Substitutions in a nanobody against an Aspergillus crystallin domain protein

The nanobody covers a largely hydrophobic surface of strands and neighbouring loops, with a few charged side chains, on a beta/gamma crystallin 'Greek key' domain-containing protein from Aspergillus. All structures and binding outcomes here are computed, not measured.

Target sequence: MVRLAHAFVSLLGLSPFAMAQTIPQVTLWKDMYYEGDSVQVPADNHCHALSEFQPDLTRQVSSIQIPDGIQCYLTEWECLGIIDDADTKIIGSPGISSLYNVDFNNKLVNIACLTPA

Starting nanobody: QVQLQQSGGGLVQAGGSLRLSCAASGRTSSIFVVGWFRQAPGKEREFVGGILWNGDYTTYADSVRGRFTISRDDAKATVYLQMNSLKPEDTAVYYCATKYIPDDTQTGDLESIWGQGTQVTVSS

Numbering runs sequentially along each chain and follows no antibody scheme. Residues belong to the nanobody unless marked as the target's. Each trial alters the baseline, meaning the best design so far, and is compared with it.

1. K99 in CDR3 rests against target I82 and T88, with a hydrogen bond to the latter and a salt bridge to target D85. Does K99G improve binding? Prediction: No, it is roughly neutral, and the baseline stays. Glycine makes no lasting contact and V33 loses target I82, while N54 gains a hydrogen bond to the backbone of target T115. The salt bridge seems dispensable, or its loss is offset.

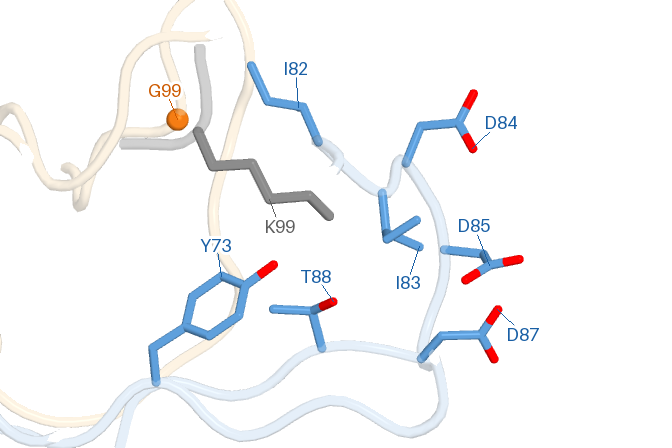
K99G near target I82, D85 and T88, with the old side chain gray, the new one orange and target residues blue. The close-ups each come from a single predicted structure, whose polar contacts are dashed; the description keeps to bonds found in a majority of the models.

2. In what direction, if any, would binding move with K99Y, which puts an aromatic ring in place of the lysine touching target I82, D85 and T88? Prediction: Sharply downward, so K99 stays. The complex cannot be placed reliably. Since glycine is tolerated, the rigid bulk of tyrosine is a likelier cause than the missing charge.

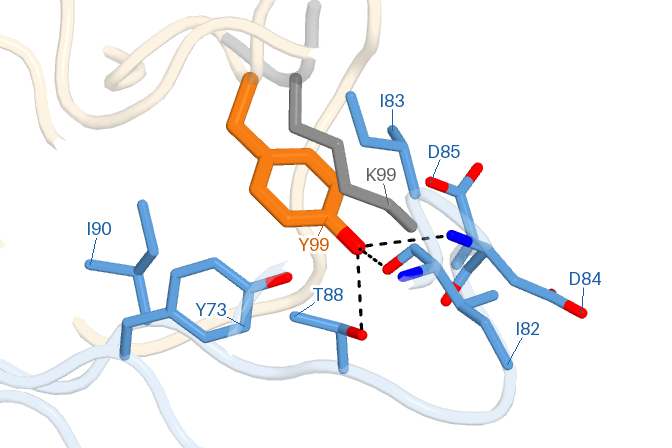
K99Y with target Y73, I82, D85 and T88.

3. Beyond K99 and its contacts with target I82, D85 and T88, CDR3 residues Q106 and T107 hydrogen-bond to the backbone of target G92, and T107 touches target I91. If we introduce K99R, Q106I and T107N, should we expect improvement? Prediction: Yes, and all three enter the baseline. R99 keeps target I82 and the bond to target T88, without the salt bridge. Both bonds to target G92 persist, I106 also leans against that glycine, N107 adds target I96, and L110 adds target K89. Broader packing may explain the gain, but no substitution can be credited alone.

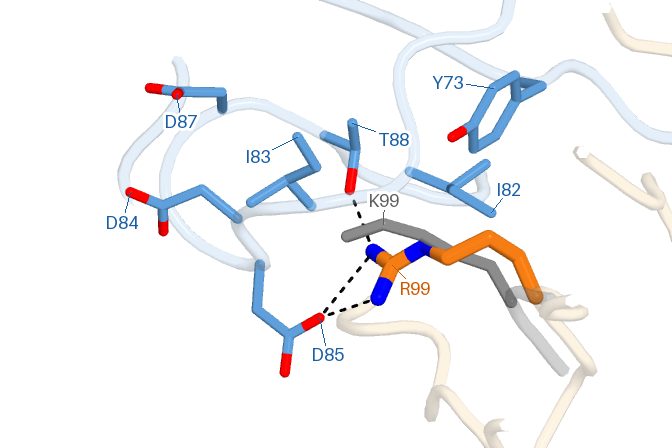
K99R with target I82, D85 and T88.

4. V33 in CDR1 meets target Y73, L80 and I82. In CDR3, T105 grazes target I90 and G108 pairs with its backbone. Do V33P, T105I and G108Y improve binding? Prediction: No, they make it far worse and are dropped. No dependable binding arrangement emerges. Proline may distort CDR1, or tyrosine may disrupt the backbone pairing.

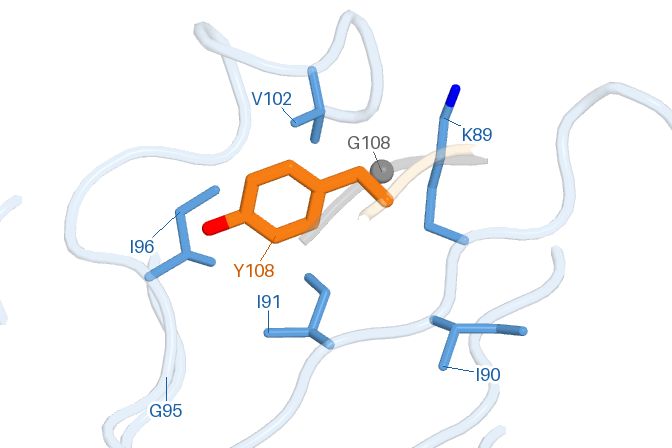
G108Y with target K89, I90 and I91.

5. D109 in CDR3 forms a salt bridge with target K89. Which way, if any, would D109Y move binding? Prediction: Steeply downward, so D109 stays. Tyrosine lies against the lysine but cannot pair with its charge. N107 loses target I96, L52 trades target A112 for target L114, and S112 gains a bond to the backbone of target I83. The lost charge pair is the likeliest cause.

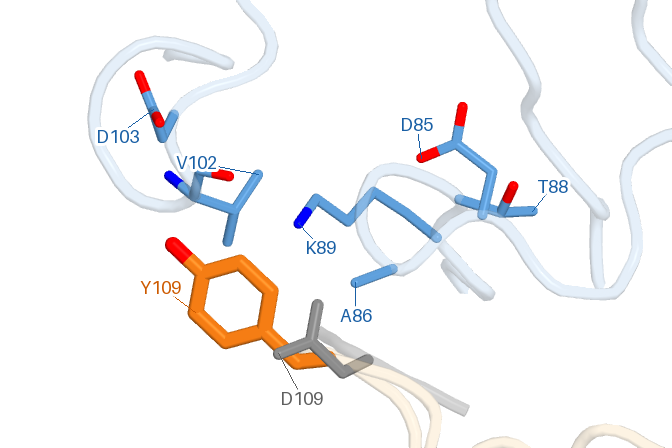
D109Y with target T88, K89 and V102.

6. G35 in CDR1 only brushes target I82. With G35V, should we expect a better binder? Prediction: No, expect no meaningful change, and the baseline stands. Valine reaches target I83, and S112 hydrogen-bonds to that residue's backbone. There appears to be room for a small hydrophobic group, but little reward for adding it.

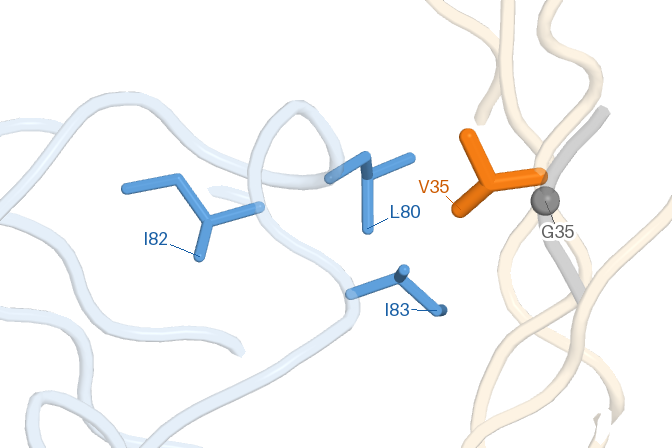
G35V with target L80, I82 and I83.

7. T59 in CDR2 touches target L80, while in CDR3 I101 contacts target I90 and G108 bonds to its backbone. Do T59S, I101V and G108L improve binding? Prediction: No, they make it much worse, and none is kept. All three positions retain those contacts, but L52 loses target H46 and A112, and I106 loses its backbone bond to target G92. Bulk at 108 or looser packing by the smaller residues may shift the nanobody.

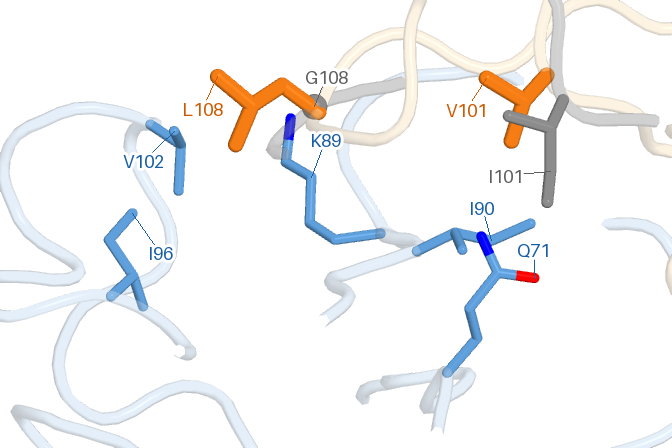
G108L and I101V with target Q71, K89 and I90.

8. F32 in CDR1 lies against target Q71, Y73, I90 and L114, I51 in CDR2 skims target L80, and G108 pairs with target I90. In what direction, if any, would F32K, I51S and G108A move binding? Prediction: Far downward, leaving the baseline unchanged. The nanobody's placement becomes uncertain. A charge on this hydrophobic patch could be costly, as could a weakened nanobody core or the loss of glycine's flexibility.

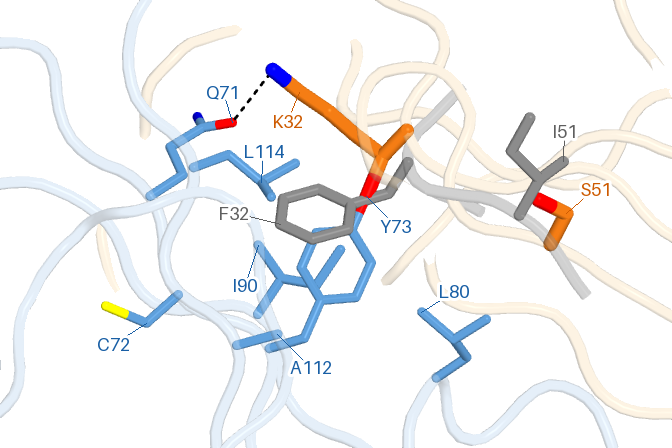
F32K and I51S with target Y73, L80, I90 and L114.

9. I101 in CDR3 sits against target I90. If we introduce I101F, should the binder improve? Prediction: No, expect a decline, so I101 stays. The ring keeps target I90 and adds target Q71, but N107 loses target I96 and L110 loses target K89. The larger side chain may nudge the rest of CDR3 out of position.

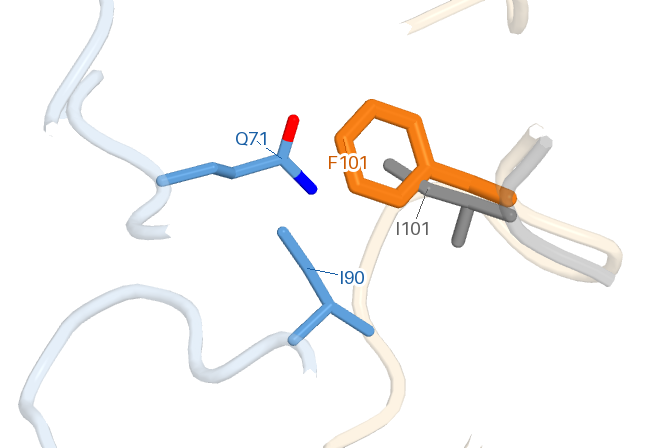
I101F with target Q71 and I90.

10. In CDR2, L52 contacts target H46, L80 and A112, and G55 just reaches target N45. L110 in CDR3 covers target Y73, K89 and I90. Do L52R, G55I and L110P improve binding? Prediction: No, they make it far worse and are discarded. The modelled complex is too uncertain to show contacts. Replacing two interface leucines with a charge and a proline plausibly removes important hydrophobic packing, though G55I may also contribute.

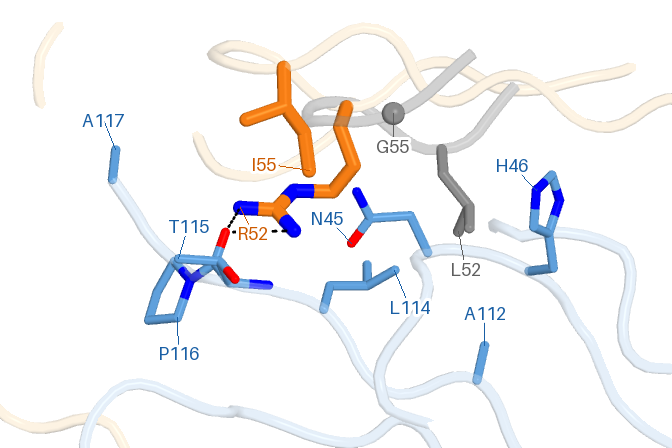
L52R and G55I with target N45, H46 and A112.

11. G35 in CDR1 and S112 in CDR3 lightly touch target I82, and G50 in CDR2 grazes target L80. Where, if anywhere, would G35N, G50V and S112L take binding? Prediction: A long way down, so the baseline holds. No reliable fit is found. All three add bulk near the target loop carrying L80 and I82, and together they may crowd it out.

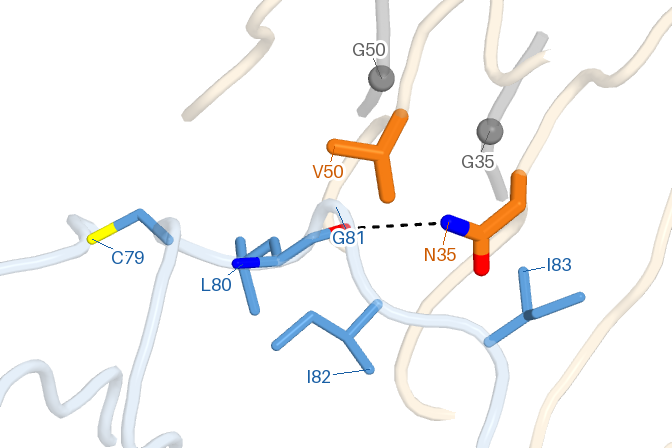
G50V and G35N with target L80, G81 and I82.

12. V33 in CDR1 touches target Y73, L80 and I82, L52 in CDR2 touches target H46, L80 and A112, and T105 in CDR3 brushes target I90. Should we expect improvement from V33M, L52V and T105K? Prediction: No, expect a decline, and none carries forward. M33 and V52 keep only target L80, and K105 finds no stable partner. N107 loses target I96, and L110 exchanges target K89 for target T88. Shape seems to matter at 33 and 52, as well as hydrophobicity, though the effects cannot be separated.

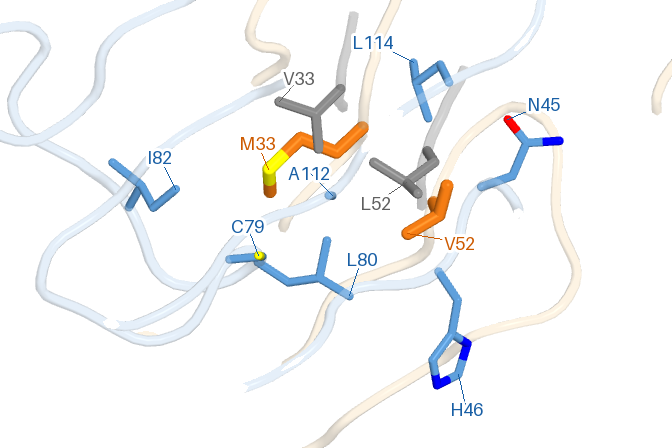
L52V and V33M with target H46, L80, I82 and A112.

13. T105 in CDR3 makes only glancing contact with target I90. Does T105P improve binding? Prediction: No, it makes binding worse, so T105 stays. Proline skims target I91, G92 and S93. Although F32, L52 and R99 gain contacts, I101 loses target I90, I106 its backbone bond to target G92, and N107 its contact with target I91. Proline's restricted backbone probably reshapes CDR3 along this strand.

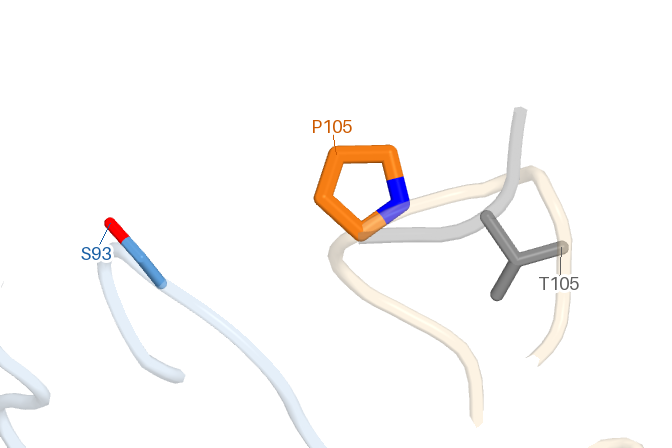
T105P with target S93, the old binder overlaid on the new pose.

14. G55 in CDR2 scarcely reaches target N45. In what direction, if any, would G55T move binding? Prediction: Strongly upward, and it joins the baseline. Threonine settles against target N45, and S112 gains a hydrogen bond to the backbone of target I83. That bond also appears in trials 5 and 6 without a predicted gain, so the likelier benefit is a small polar side chain filling a gap beside a polar loop residue.

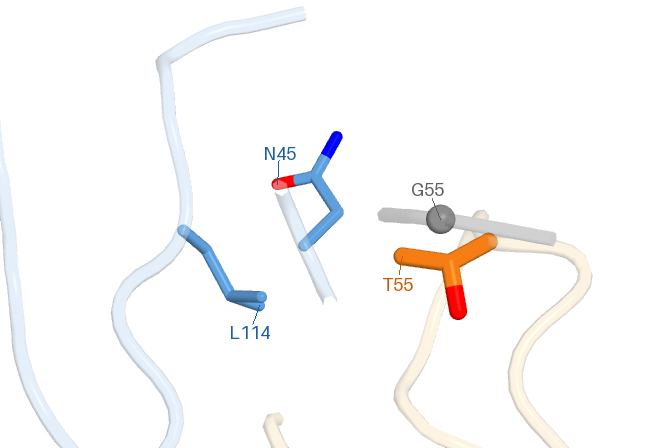
G55T with target N45 and L114.

15. F32 in CDR1 spans target Q71, Y73, I90 and L114. If we introduce F32I, should we expect the binder to improve? Prediction: Yes, improvement is expected, and it enters the baseline. Isoleucine gives up target Q71 but keeps the more hydrophobic partners. L110 gains target T88, while I106 no longer leans on target G92 and S112 loses its bond to target I83. A compact branched side chain may fit this patch better, though the contacts alone do not settle why.

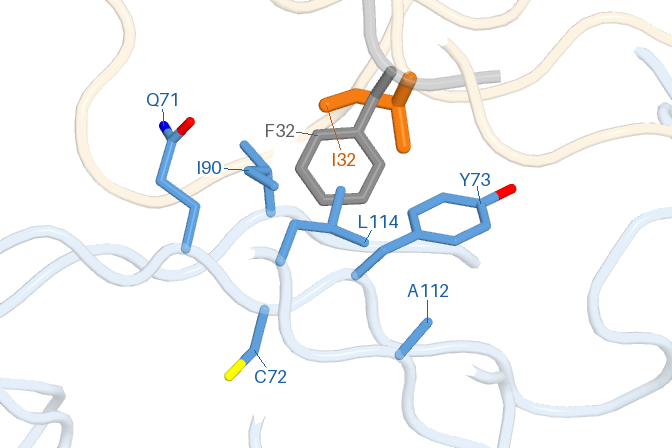
F32I with target Q71, Y73, I90 and L114.

The best design overall carries F32I, G55T, K99R, Q106I and T107N. It is predicted to bind far better than the starting nanobody, and its interface is modelled with confidence.

Final nanobody: QVQLQQSGGGLVQAGGSLRLSCAASGRTSSIIVVGWFRQAPGKEREFVGGILWNTDYTTYADSVRGRFTISRDDAKATVYLQMNSLKPEDTAVYYCATRYIPDDTINGDLESIWGQGTQVTVSS

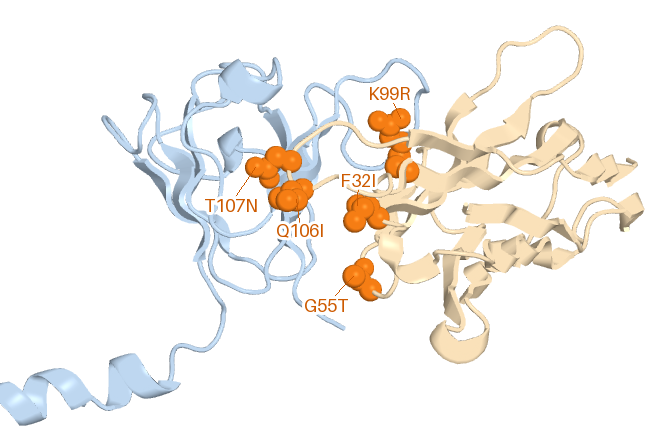
The whole final complex, with the target pale blue, the binder pale orange and side chains that differ from the start as orange spheres.

What does this target want from a binder? The predictions favor closely fitted hydrophobic side chains over target Y73, L80, I82, I90 and L114, supplied by I32, V33, L52, I101 and L110. Framework F37 and F47, with Y57 and T59, help enclose the target loop around L80. At position 55 they favor threonine against target N45, the largest predicted gain from a single substitution.

In CDR3 they favor an acidic residue at 109 opposite target K89, and hydrogen bonds from G108 and N107 to the backbone of target I90 and G92. Position 99 accepts lysine, arginine or even glycine, and R99, I106 and N107 are supported only as a group.

The predictions disfavor tyrosine at 99 or 109, phenylalanine at 101 and proline at 105. Replacing G108, putting charges at 32 or 52, and adding several larger side chains around target L80 and I82 also look unfavorable, although that evidence comes only from combined substitutions.